# Substitutions in a minibinder against a bacterial diphosphokinase

A cysteine, flanked by an isoleucine and a glutamate, marked the surface loop addressed by this 65-residue minibinder. The target was 2-amino-4-hydroxy-6-hydroxymethyldihydropteridine diphosphokinase from Alteromonadales, an enzyme of folate synthesis. All structures and outcomes here were computed predictions, not laboratory measurements.

Target sequence: MAEIYISIGSNIERERHFQNGLRALIERFPDYRHSNVYESEPVGFSGRNFFNSVFAATTSLNVEQVCQILKQIEHDNGRTRGDKKFSPRTLDLDLLMYDDLICELPAQLPRDEITKNAFVLLPLSEVAAQVKHPVVGETIQTIWQNYHNPSQKLWKVEL

Starting binder: ERYITARDLRDEFSRAPDDEGAAERVLARVRERLGARSGLYFERAVARFSRRYLRRFRRRAARRQ

A model of the two together, with the target as the first chain:
Amino acid sequence: MAEIYISIGSNIERERHFQNGLRALIERFPDYRHSNVYESEPVGFSGRNFFNSVFAATTSLNVEQVCQILKQIEHDNGRTRGDKKFSPRTLDLDLLMYDDLICELPAQLPRDEITKNAFVLLPLSEVAAQVKHPVVGETIQTIWQNYHNPSQKLWKVEL
Amino acid sequence: ERYITARDLRDEFSRAPDDEGAAERVLARVRERLGARSGLYFERAVARFSRRYLRRFRRRAARRQ
Repeated sequence: MAEIYISIGSNIERERHFQNGLRALIERFPDYRHSNVYESEPVGFSGRNFFNSVFAATTSLNVEQVCQILKQIEHDNGRTRGDKKFSPRTLDLDLLMYDDLICELPAQLPRDEITKNAFVLLPLSEVAAQVKHPVVGETIQTIWQNYHNPSQKLWKVEL
Repeated sequence: ERYITARDLRDEFSRAPDDEGAAERVLARVRERLGARSGLYFERAVARFSRRYLRRFRRRAARRQ
């Protein structure tokens, strides 16, 4: 069994796509927890605000199987290849950690955004407070407590 | 072996009393295990891990003094 942590993000029809993504995750990973949902301003560009959350689960699937499931759920929440110009990319599911793996493929783990972006770190700290970051060696709670980036604005929302 | 764990890295550093060489030995083993699947992210991760190991080791040595 492995502990996994998945970032959920959406900024296009975000209530619908976020809730569809969460429902699909619960169906595939029934032994789960999730963080509060946050609204965040986009980092590095102008655009619509995001909904962000972290989904945590225990699974018997390997890291390749987990990554393939996430790609399938993202695909199911986008348009098919025949209508690309009318198919917004509406759901981002990013594997943040798979136990204490450090790897380049099938995904870069632990994901770099954990220590860089408040919209990942804050919700992750709600479901993984006592988990040690595999590279940094500190708990996620400690990393959050020492985090400071006033340019990243986010606030809790209710869905 | 397609990946390595934080436990694996910790074990490598605990077996290697010469800290200057430990990161290169772990990188060499990881490259051998992964072949073409290793890369820049892995090298940066090992480098960052080695720095925290050195800091932790120095702190433990200072407390024994």

At the start, binder I4 and A6 formed backbone hydrogen bonds with target I102 and D100, respectively. The binder's third helix set Y41 and F42 against the same loop, while its R48 and R52 reached another target loop, from V135 to G137. Each variant altered the binder, building on the best design so far.

## Variant 1

The substitutions were R to Q at position 29, in helix 2, and L to P at position 40, in helix 3. R29 had no lasting target contact, and L40 only grazed target E104. Predicted binding was stronger, and both were carried forward.

The new residues engaged the target no more than the old ones, so the contacts did not explain the gain. Proline often suits the beginning of a helix, but its effect was not isolated.

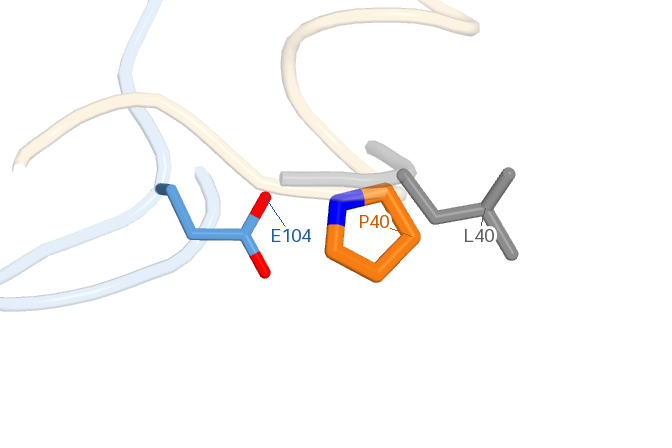
L to P at position 40 near target E104, with the old side chain gray, the new one orange and target residues blue. Only one of the repeated predictions is pictured each time, with dashes for its possible hydrogen bonds; the text counts only contacts that most of the models share.

## Variant 2

This variant combined R to A at loop position 37 with F to M at position 42. R37 had formed a salt bridge with target E64 and a hydrogen bond to the target's L105 backbone. F42 had rested on target I102, its backbone bonded to target E104. The pair was predicted to strengthen binding and was kept.

A37 gave up the arginine's contacts, while M42 retained those of phenylalanine and added packing against target C103. Flexible methionine may have followed the loop more closely, although either substitution could have contributed.

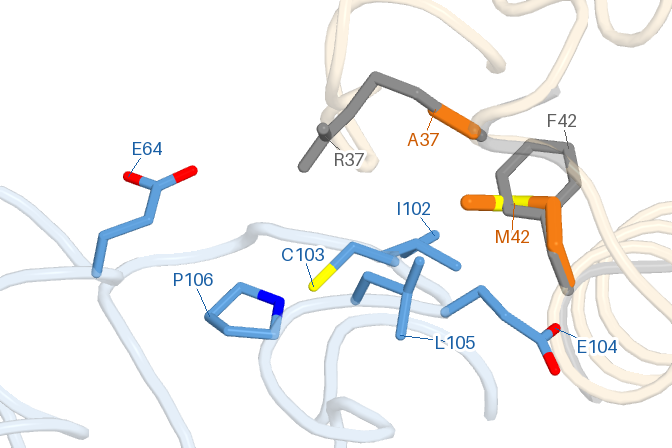
R to A at position 37 and F to M at position 42, with target E64 and I102 through P106.

## Variant 3

I to P at position 4, in the N-terminal loop, accompanied Y to L at position 41. I4 had lain against target I102, and Y41 had covered target Q108 and L109 while hydrogen bonding to the target's P110 backbone. Predicted binding was much weaker, so neither was retained.

P4 preserved the backbone bond but lost its packing. L41 touched target I102, E104 and L109, yet had no hydroxyl to offer P110. That missing bond was a plausible cause, though the substitutions were not separated.

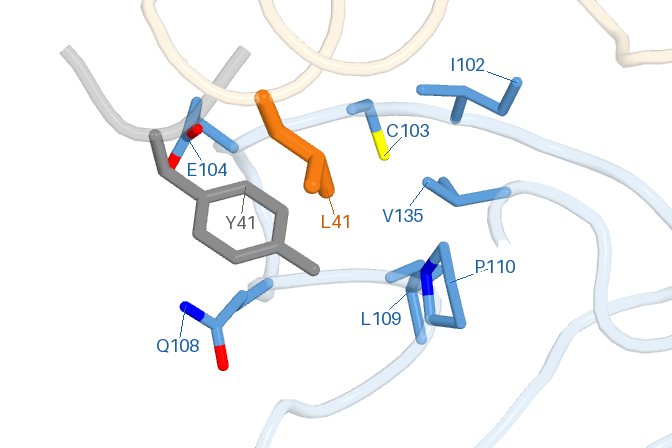
Y to L at position 41, with target I102, E104, Q108, L109 and P110.

## Variant 4

M to F at position 42 restored the original residue where methionine had contacted target I102, C103 and E104. The reversal was predicted to weaken binding, and M42 stayed.

Phenylalanine reached the same residues, so the difference presumably lay in how well a rigid ring fitted there. This single substitution supported a role for methionine in the gain of variant 2.

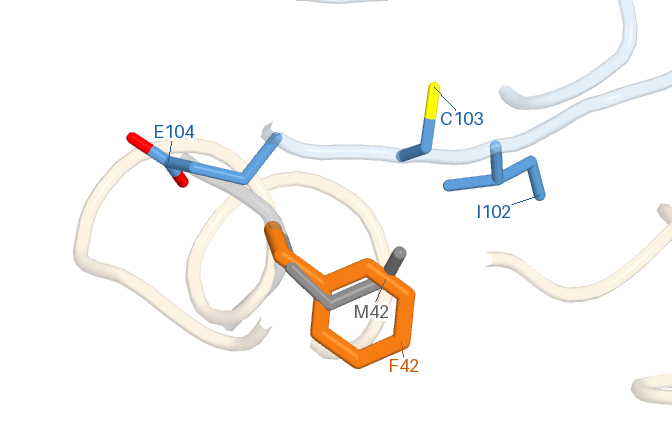
M to F at position 42, beside target I102, C103 and E104.

## Variant 5

I to M at position 4 was paired with Y to I at position 41, replacing side chains that had met target I102 and target Q108 through P110, respectively. Predicted binding fell far below that of the best design so far, and the pair was dropped.

M4 kept only the backbone bond. I41 lay against target I102 through E104 without bonding to P110, and binder M42 lost its bond to target E104. As in variant 3, a shorter aliphatic residue at position 41 may have shifted the helix.

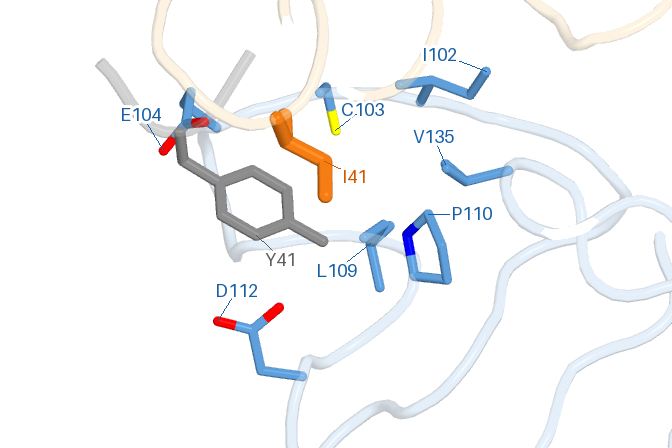
Y to I at position 41, with target I102 through E104, L109 and P110.

## Variant 6

Two loop residues changed, T to Y at position 5 and A to Y at position 37. T5 had leaned on target D100, and A37 had brushed target E104. Predicted binding weakened, and both substitutions were discarded.

Y5 additionally reached target L101, Y37 met target L105, and binder R7 gained a salt bridge with target D100. These additions left the decline unexplained, showing that more contact need not improve a prediction.

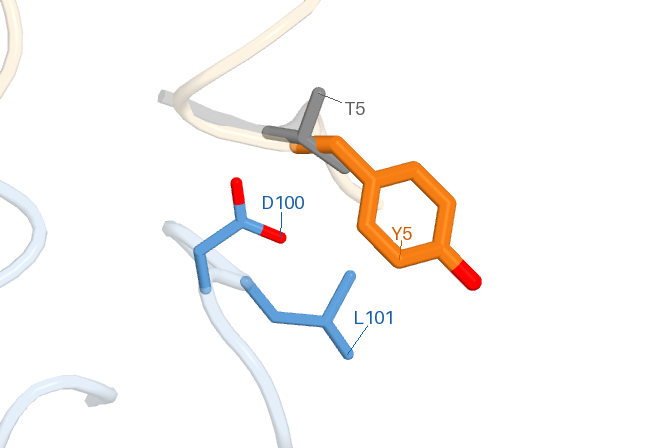
T to Y at position 5, beside target D100 and L101.

## Variant 7

A to L at position 6 enlarged a helix 1 residue that had nestled against target D100 and P134, with its backbone hydrogen bonded to D100. This was predicted to weaken binding greatly, so alanine remained.

L6 touched only target P134, and both it and binder R7 lost their backbone bonds to target D100. Leucine was probably too bulky to let the main chain approach the aspartate.

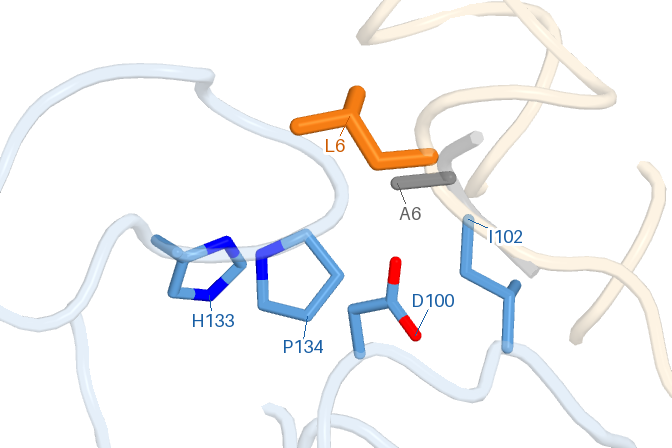
A to L at position 6, with target D100, I102, H133 and P134.

## Variant 8

The substitution was R to H at position 52, in helix 3. R52 had hydrogen bonded to the backbone of target V135 and V136 and lain across V136 and G137. Predicted binding was stronger, making this the best design so far.

H52 merely rested on target V136, but binder Y3, L9 and R48 gained contacts with target E64, I102 and T115, respectively. The compact ring may have let the rest of the interface settle closer.

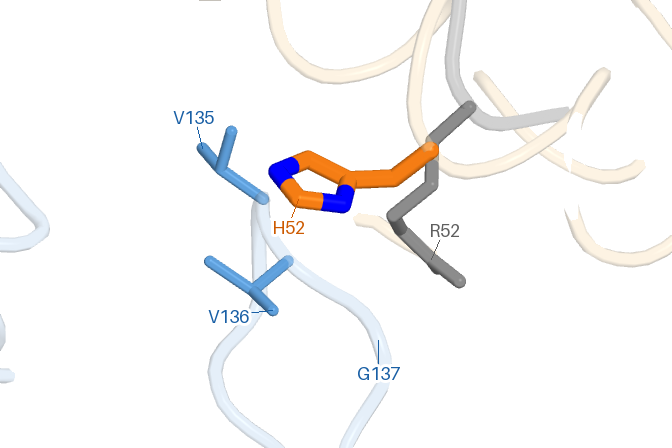
R to H at position 52, beside target V135, V136 and G137.

## Variant 9

Y to M at loop position 3 removed a ring that had contacted target V63, E64, L101 and C103, with a hydrogen bond to E64. Predicted binding was about the same, and Y3 was retained.

M3 lost target E64 but still covered the other residues, suggesting that nonpolar packing mattered more here than the hydrogen bond.

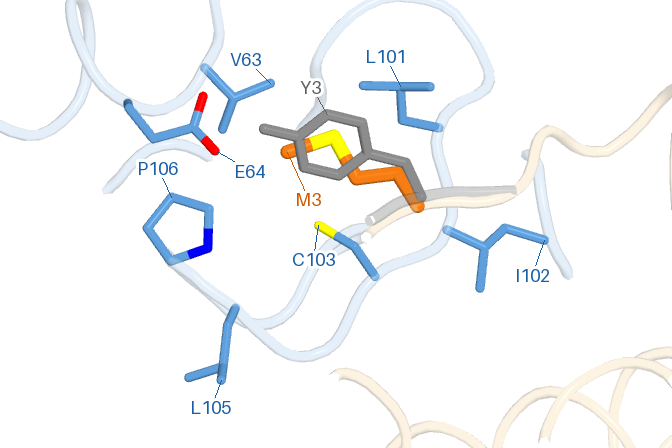
Y to M at position 3, with target V63, E64, L101 and C103.

## Variant 10

Helix 3 received A to V at position 45 and R to E at position 51. A45 had just reached target I102 and V135, whereas R51 had no consistent partner on the target. Much weaker binding was predicted, and neither was adopted.

V45 pressed on both nonpolar residues and may have wedged the helix away. E51 made no lasting target contact, but an indirect effect of the charge reversal could not be excluded.

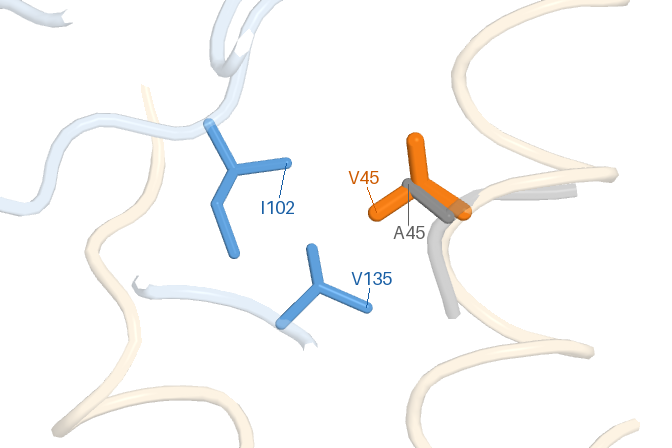
A to V at position 45, with target I102 and V135.

## Variant 11

A to V at position 45 recurred, now with F to Y at position 49. A45 had skimmed target I102 and V135, and F49 had sat against V135. Predicted binding was far weaker, leaving the best design so far unchanged.

V45 again pressed on both target residues, while Y49 traded its packing for a hydrogen bond to the target's P134 backbone. Binder L9 and H52 lost their packing too. Crowding by valine, common to this variant and the previous one, was the simplest inference.

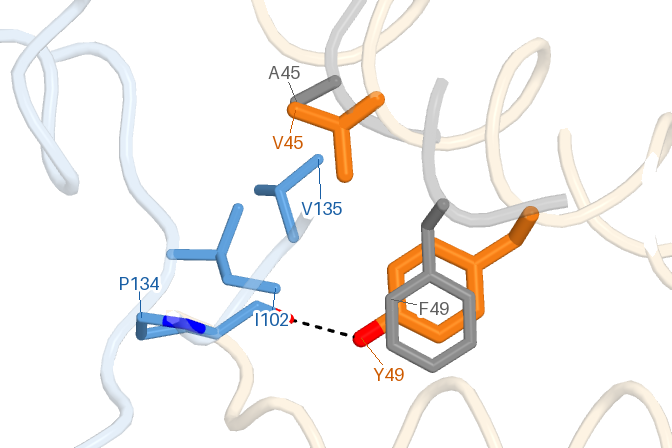
A to V at position 45 and F to Y at position 49, with target I102, P134 and V135.

## Variant 12

P to S at position 40 was combined with F to Y at position 49. P40 had lightly touched target E104, and F49 had covered target V135. Predicted binding hardly moved, and the pair was not carried forward.

Both new residues kept their predecessors' contacts. Tyrosine thus seemed tolerable at position 49, which pointed further toward valine as the problem in variant 11.

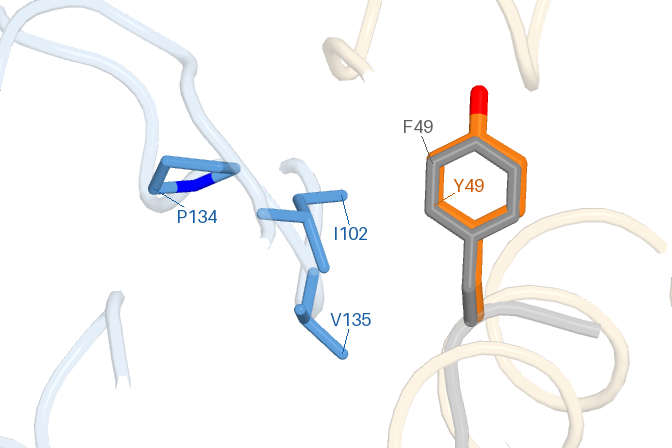
F to Y at position 49, with target I102, P134 and V135.

## Variant 13

E to S at position 1 removed an acidic side chain at the N-terminus that had no persistent target contact. Predicted binding was essentially unchanged, so E1 stayed.

S1 likewise found no partner, consistent with a position outside the interface.

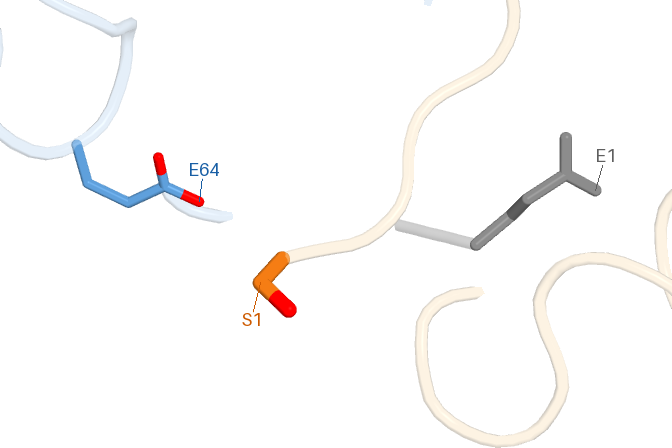
E to S at position 1, with target E64 and the old binder superimposed on the new pose.

## Variant 14

A to L at loop position 36 came with F to I at position 49. A36 had made no regular target contact, while F49 had rested on target V135. Together they were predicted to weaken binding sharply and were set aside.

L36 stayed off the target and I49 still met V135, but binder L9 and R48 lost target I102 and T115, respectively. Branched isoleucine may have supported the helix less well than an aromatic ring, though L36 could also have been responsible.

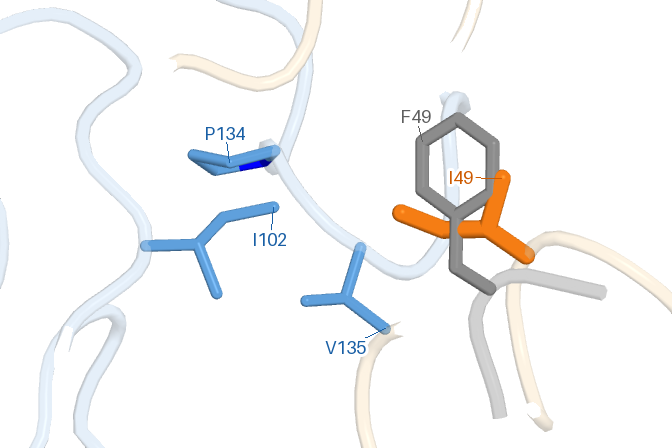
F to I at position 49, with target I102, P134 and V135.

## Variant 15

R to K at position 48 replaced a helix 3 residue that had hydrogen bonded to target T115 and lain along target V135. Predicted binding held level, and arginine was kept.

K48 preserved the packing without the bond, suggesting that the long aliphatic stem was sufficient.

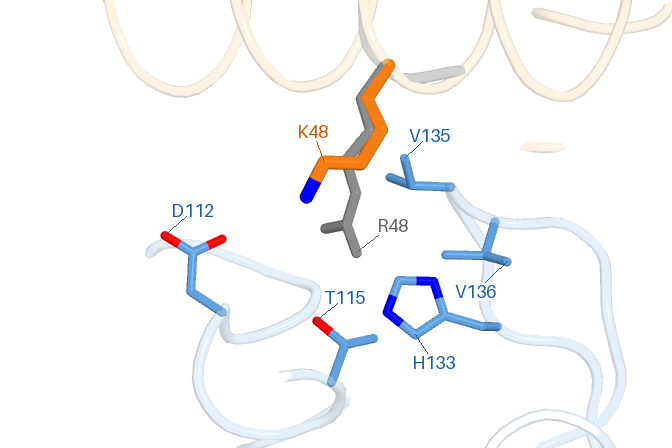
R to K at position 48, with target D112, T115 and V135.

## Variant 16

Y to M at position 41 was made alone. Y41 had contacted target C103, E104, Q108 and L109 and hydrogen bonded to the backbone of target L109 and P110. Predicted binding was weaker, so tyrosine remained.

M41 retained much of the packing but lost target L109 and the hydrogen bonds. A nonpolar chain apparently could not replace the combination of ring and hydroxyl.

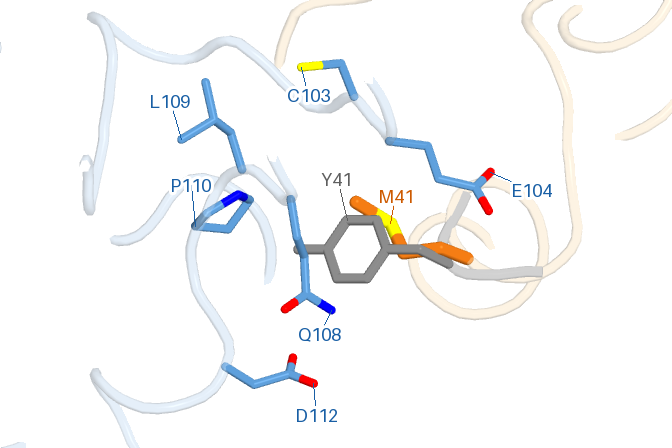
Y to M at position 41, with target C103, E104 and Q108 through P110.

## Variant 17

I to A at position 4 was joined by R to K at position 48. I4 had engaged target I102 through side chain and backbone, and R48 had contacted target T115 and V135. No appreciable change in binding was predicted, and neither was adopted.

A4 kept the backbone bond, and K48 still met target V135. The isoleucine side chain appeared dispensable, which made position 41 a likelier contributor to the losses in variants 3 and 5.

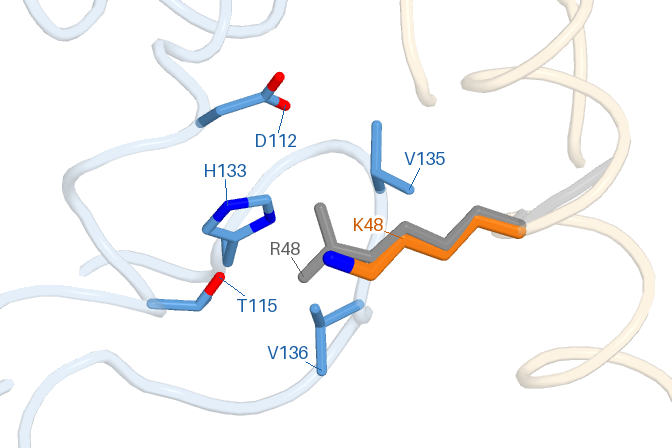
R to K at position 48 in this variant, with target D112, T115 and V135.

## The resulting design

The best design overall was variant 8, carrying Q29, A37, P40, M42 and H52. Its predicted binding was much stronger than that of the starting binder, and its interface was modelled with confidence.

Final binder: ERYITARDLRDEFSRAPDDEGAAERVLAQVRERLGAASGPYMERAVARFSRHYLRRFRRRAARRQ

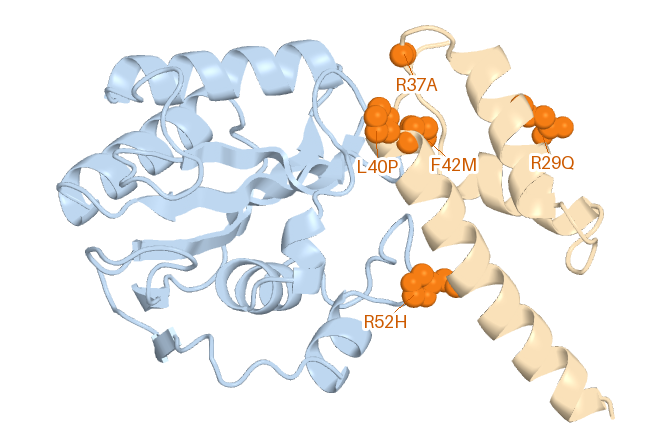
The final complex, with the target pale blue, the binder pale orange and side chains that differ from the start as orange spheres.

## What the target wanted from a binder

The predictions favored close backbone pairing of binder positions 4, 6 and 7 with target I102 and D100, aided by a small residue at position 6. In helix 3 they preferred tyrosine at 41 for packing and hydrogen bonding, and methionine over phenylalanine at 42 against target I102 and C103. Near target V135 and V136, they favored histidine over arginine at binder position 52 and accepted a long basic residue at 48 and an aromatic one at 49. Either tyrosine or methionine supplied the nonpolar packing at position 3.

The predictions argued against leucine at position 6 and aliphatic replacements for Y41. With less certainty, because these substitutions came only in pairs, they also disfavored branched residues at positions 45 and 49 and the added tyrosines at 5 and 37.